The target is a DUF4194 domain-containing protein from Gammaproteobacteria.

Target sequence: MISNELSQAIYNLLINGKVISKHRYLAKCNELEENPLYNEIFINFDEYRQLYQRINFELVHQDGGFFFIRELGGEQANDVTIKIQALLIIIGRIVTEQGYLFEVLTDHRAGIRPKDLAAAAGEERYLDILHTCKLCKSRGIDEEINNHLVARGLMFINSRGHYVLSDAGAAFFRELSEAYNPSAGVQP

Starting minibinder sequence: QKDYINFESPYVSYKDLTKDIKEEEEELEELEEKDEEDEDEIEKKKIKIAQKKSYRKAYKKIIEEFQQ

Nothing here is measured; all structures and outcomes are computational predictions.

In trial 1, scoring F66M suggests better binding to the target. In the binder's second helix, F66 rests against target I89, L176 and Y180. Methionine keeps I89 and L176, while binder K61 gains packing against target D128. A flexible hydrophobic side chain may fit this patch more easily than a rigid ring. The edit is kept.

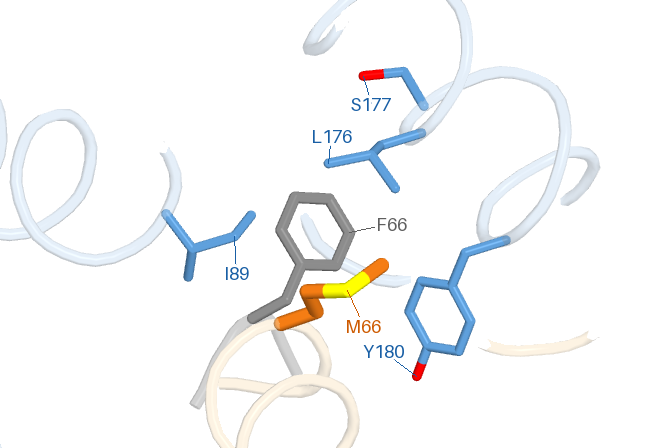
F66M beside target I89, L176, S177 and Y180, with the old side chain gray, the new one orange and target residues blue. Only one of the repeated predictions is pictured each time, with dashes for its possible hydrogen bonds; a bond that most other predictions lack is treated as absent in the text.

Introduced into the best design so far in trial 2, E8Q, L17V, I62M and Q67N produce no net change in predicted binding. Binder position 8 still hydrogen-bonds to target Q85 through its backbone. M62 extends beyond target A86 to Q85 and I89, but the shorter V17 and N67 lose target A77 and Y180, respectively. Gains and losses may cancel, and none of the edits is retained.

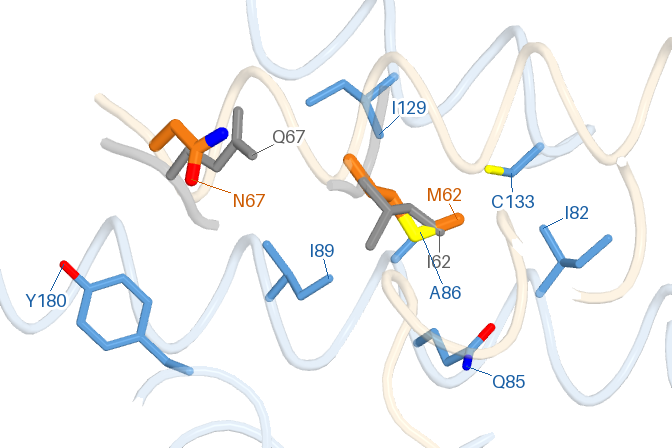
I62M and Q67N with target I82, Q85, A86, I89, I129, C133 and Y180.

By the model's reckoning, the trial 3 variant, with K2N, D3N, A58S and Y59F, binds more strongly than the best design so far. In the binder's N-terminal loop, N2 meets target N78, and N3 trades packing against target V80 for a side-chain hydrogen bond to R152. In the second helix, S58 hydrogen-bonds to the backbone of target T132, and F59 touches target A77 as well as I82. The new hydrogen bonds plausibly help, though no edit is isolated. All four are carried forward.

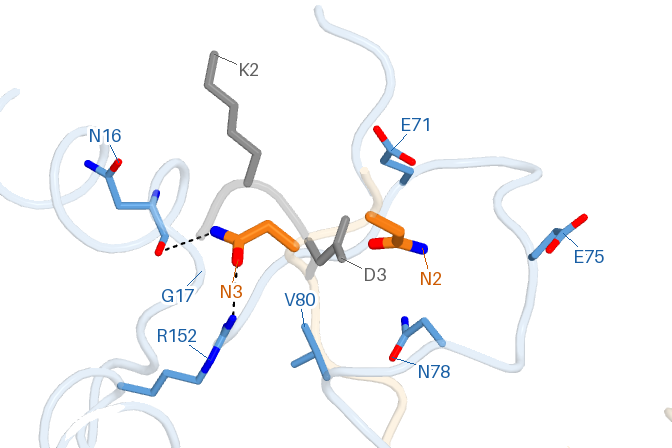
D3N and K2N with target N16, G17, E71, E75, N78, V80 and R152.

Scoring Y4H with K61E in trial 4 suggests much poorer binding. Binder Y4 nestles among target I15, G17, F57, I69 and E71 and hydrogen-bonds to the I15 backbone, whereas histidine only grazes target R70 and V80. K61E removes the salt bridge to target D128, and the binder shifts position. Either loss could account for the drop, and both edits are discarded.

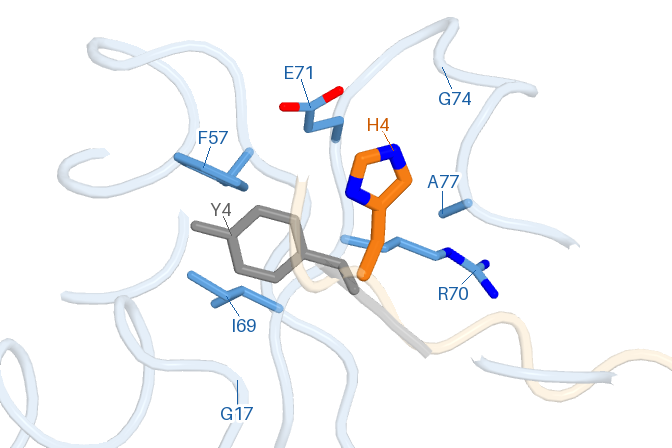
Y4H with target G17, F57, I69, R70, E71, G74 and A77.

Added together in trial 5, N6V and K15R leave predicted binding about level. Valine cannot make the side-chain hydrogen bonds from binder N6 to target Q76, but it lies against Q76 and keeps the backbone bond to target T81. Extra packing by binder F7 may compensate. Binder position 15 has no lasting contact either way. Neither edit is adopted.

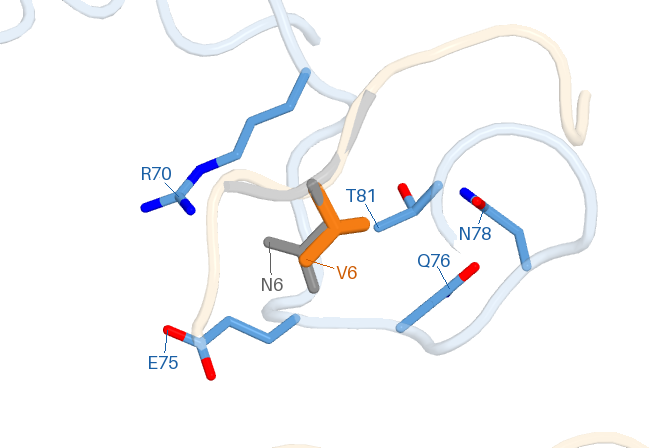
N6V with target R70, E75, Q76, N78 and T81.

In trial 6, the model rates the N2D, N3I, F7E and L17A variant a far weaker binder than the best design so far. Binder F7 sits among target F66, F68 and F172, where a charged glutamate is probably costly. The loop's contacts also rearrange: binder position 2 takes over the backbone bond to target R152 from position 3, and binder Y4 loses its bond to target N78. Binder A17 no longer reaches target A77. The blame cannot be apportioned, and the set is dropped.

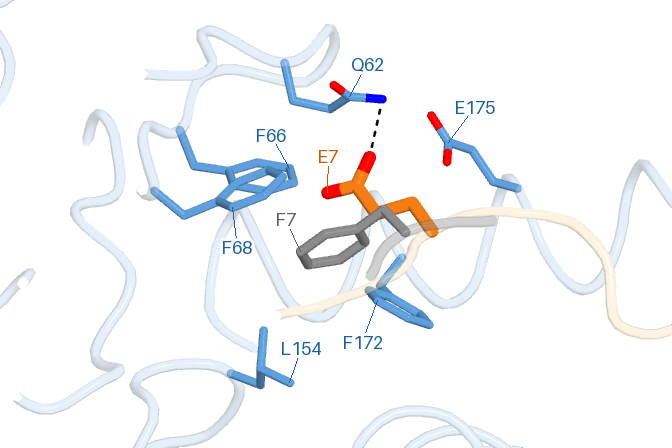
F7E with target Q62, F66, F68, L154, F172 and E175.

Scoring K61M with E65R in trial 7 points to a large loss of binding. Binder M61 lies against target D128, I129 and T132 but cannot form lysine's salt bridge. Binder R65 touches more of the target than E65, yet replaces a salt bridge to target R93 with a positive charge near both R93 and R125. The poorer electrostatics probably outweigh the added packing. Neither edit is kept.

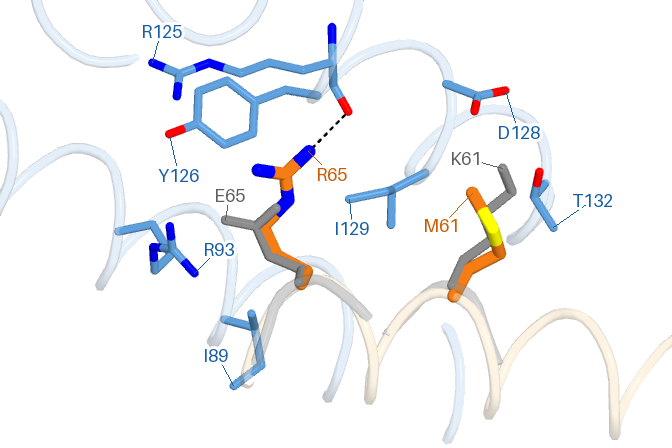
E65R and K61M with target I89, R93, R125, Y126, D128, I129 and T132.

Placed in the best design so far in trial 8, Y55N and I62Y produce a steep fall in predicted binding. Binder Y55 covers target A77, N78, D79 and I82, and binder I62 fits against target Q85, A86 and C133. The model cannot place the variant reliably, so its contacts are unknown. Asparagine may cover too little, or tyrosine may crowd the target helices. Both edits are set aside.

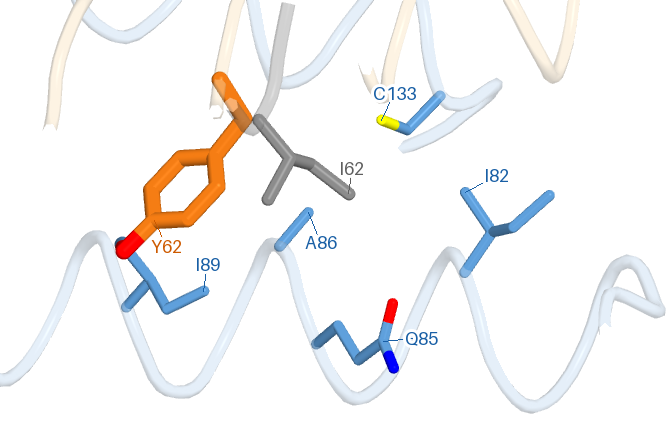
I62Y with target I82, Q85, A86, I89 and C133.

As modelled in trial 9, the E8I, K15L, I62Q and M66F variant binds far more weakly than the best design so far. Its position on the target is again uncertain, so new contacts offer no explanation. I62Q puts a polar group at a largely nonpolar site and M66F reverses an earlier gain, but the other edits may also contribute. None is retained.

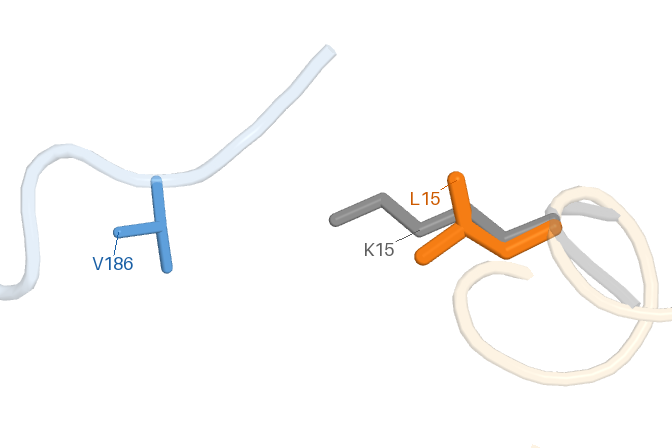
K15L with target V186, the variant laid onto the earlier design's pose.

In trial 10, scoring F7W with E65F suggests improved binding. Binder W7 leaves target F66 and F68, keeps F172, reaches Q85 and L176, and hydrogen-bonds to E175, as an indole can and a phenyl ring cannot. Binder F65 gives up the salt bridge to target R93 but lies among I89, I90, R93, Y126 and I129. Broader nonpolar packing may repay that loss, although the two edits' contributions cannot be separated. Both are carried forward.

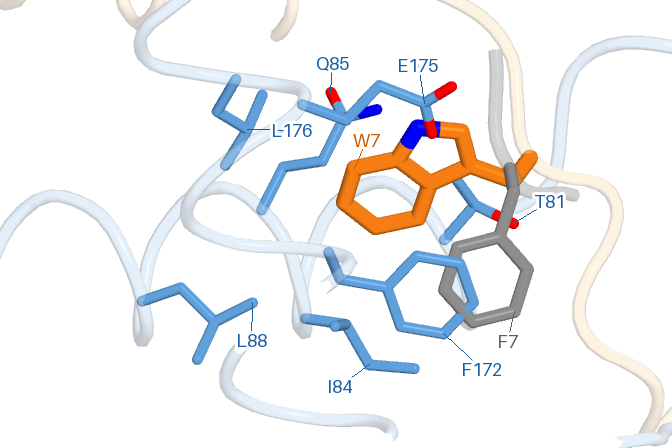
F7W with target T81, I84, Q85, L88, F172, E175 and L176.

Introduced in trial 11, Y14I and L17E lower predicted binding. Position 14, in the binder's first helix, has no persistent target contact before or after, and binder E17 still touches target A77. Binder Y55 loses target D79, but the contacts otherwise explain little. A charge may suit A77 less well than leucine, or the binder's own helix packing may suffer. The edits are dropped.

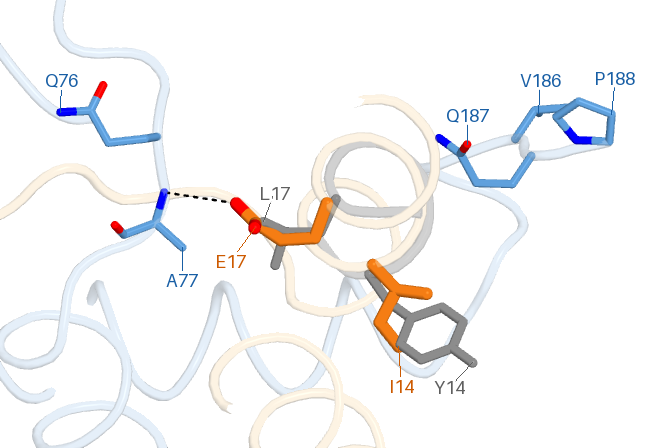
L17E and Y14I with target Q76, A77, V186, Q187 and P188.

By the model's reckoning, the K61I variant of trial 12 is a much weaker binder than the best design so far. Lysine pairs with target D128 while lying along I129 and T132. Isoleucine touches target R93 instead, and the distant binder residues I5 and W7 also lose contacts. This single edit isolates the value of K61, whose charge and reach probably help hold the binder in place. The lysine stays.

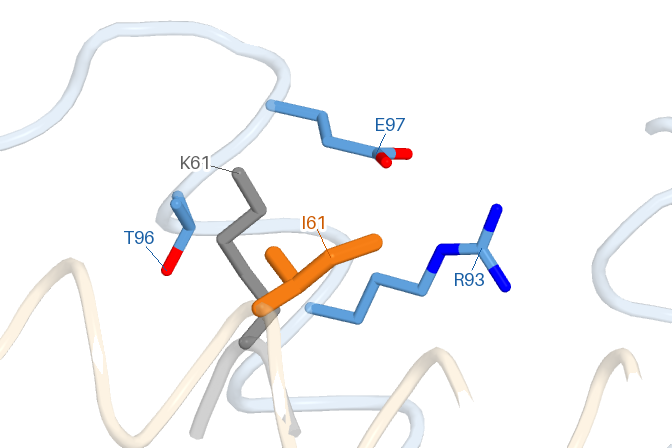
K61I with target R93, T96 and E97, the old binder laid onto the new pose.

Scoring Y11L with K52N in trial 13 suggests essentially unchanged binding. Binder Y11 leans on target A179 and Y180, and binder K52 merely brushes target E75. Neither replacement holds a contact, so these interactions appear dispensable. The edits are not taken up.

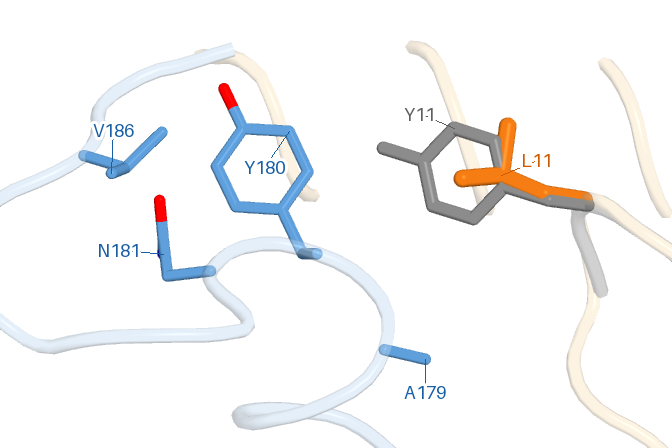
Y11L with target A179, Y180, N181 and V186.

Combined in trial 14, I5F, E8D, Y55F and Q68K produce a large loss in predicted binding. Binder I5 fits against target F68, I84 and F172, whereas phenylalanine meets T81 and I84. Binder W7 moves from target Q85 and L176 toward F66, F68 and L154. The other edited positions keep their contacts, so a loop displaced by the bulkier F5 is a plausible but unproven cause. The set is discarded.

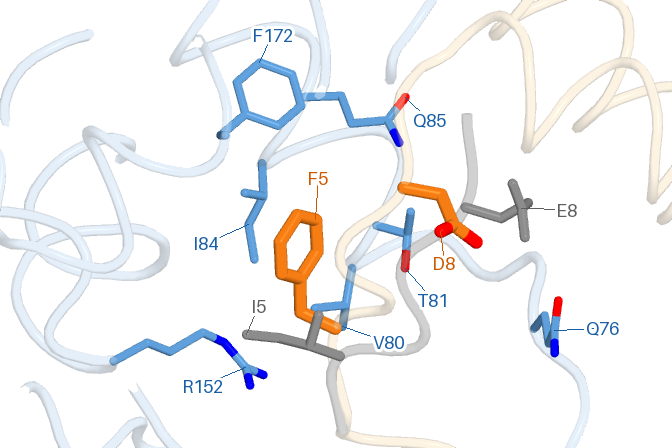
I5F and E8D with target Q76, V80, T81, I84, Q85, R152 and F172.

In trial 15, the model finds the K60R variant about as good a binder as the best design so far. Binder K60 has no stable partner on the target, while arginine reaches V186 near the target's C terminus. This peripheral contact seems to add little, and K60 remains.

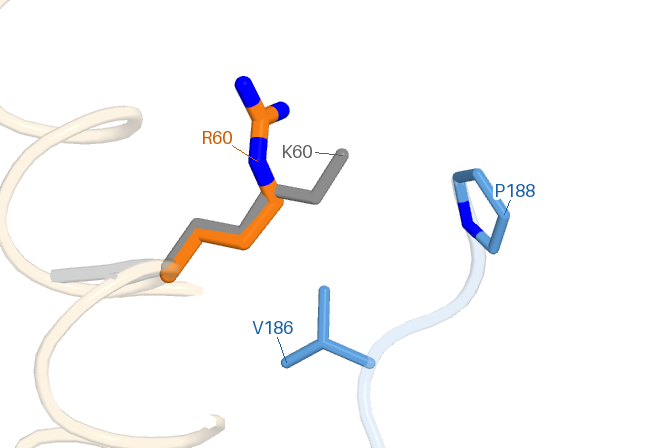
K60R with target V186 and P188.

Scoring Q1Y in trial 16 suggests little change in binding. Binder Q1 hydrogen-bonds to target D79, and tyrosine makes no consistent contact. A bond at the chain's tip, where water probably competes for it, may be worth little. The edit is not kept.

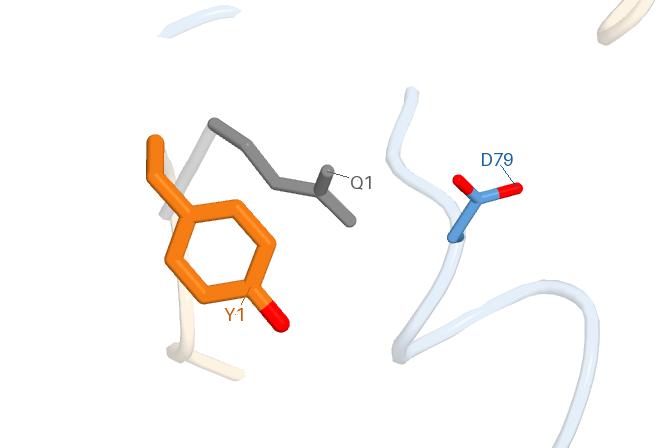
Q1Y with target D79.

The best design overall carries K2N, D3N, F7W, A58S, Y59F, E65F and F66M. It is predicted to bind far better than the starting design, and its interface is modelled with confidence.

Final sequence: QNNYINWESPYVSYKDLTKDIKEEEEELEELEEKDEEDEDEIEKKKIKIAQKKSYRKSFKKIIEFMQQ

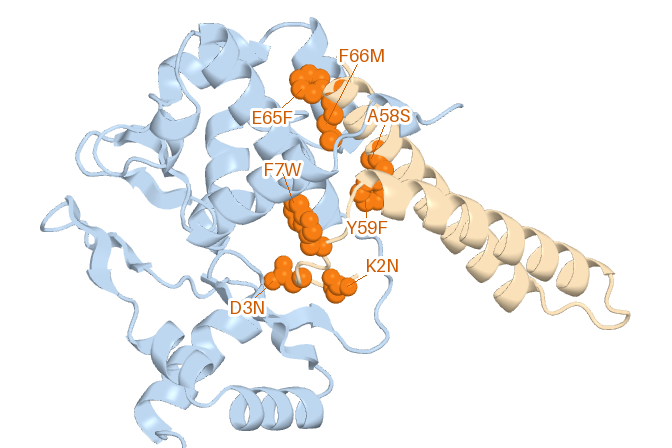
The whole final complex, with the target pale blue, the binder pale orange and side chains that differ from the start as orange spheres.

The predictions favor a binder that grips this target with its N-terminal loop and second helix. In the loop, they favor N3 hydrogen-bonding to target R152, Y4 filling the site around target I15, F57 and I69, a compact hydrophobic I5 against target I84, and a large aromatic W7 beside target F172 and E175. Binder positions 6 and 8 make backbone hydrogen bonds and tolerate some side-chain change.

In the helix, single edits support lysine at binder position 61, paired with target D128, and methionine over phenylalanine at 66, against target I89 and L176. The other preferences, like those in the loop, rest on grouped edits. They are aromatic rings at binder positions 55 and 59 over target A77 and I82, a small hydroxyl at 58 for the target T132 backbone, isoleucine or methionine at 62 against target A86, and phenylalanine at 65 among target I89, I90 and Y126.

The predictions argue most clearly against replacing binder K61. Less directly, they disfavor histidine at binder position 4, added bulk at 5, an acid at 7 or 17, tyrosine or glutamine at 62, and a positive charge at 65 near target R93 and R125. The edits tried at binder positions 1, 11, 52 and 60 make little predicted difference.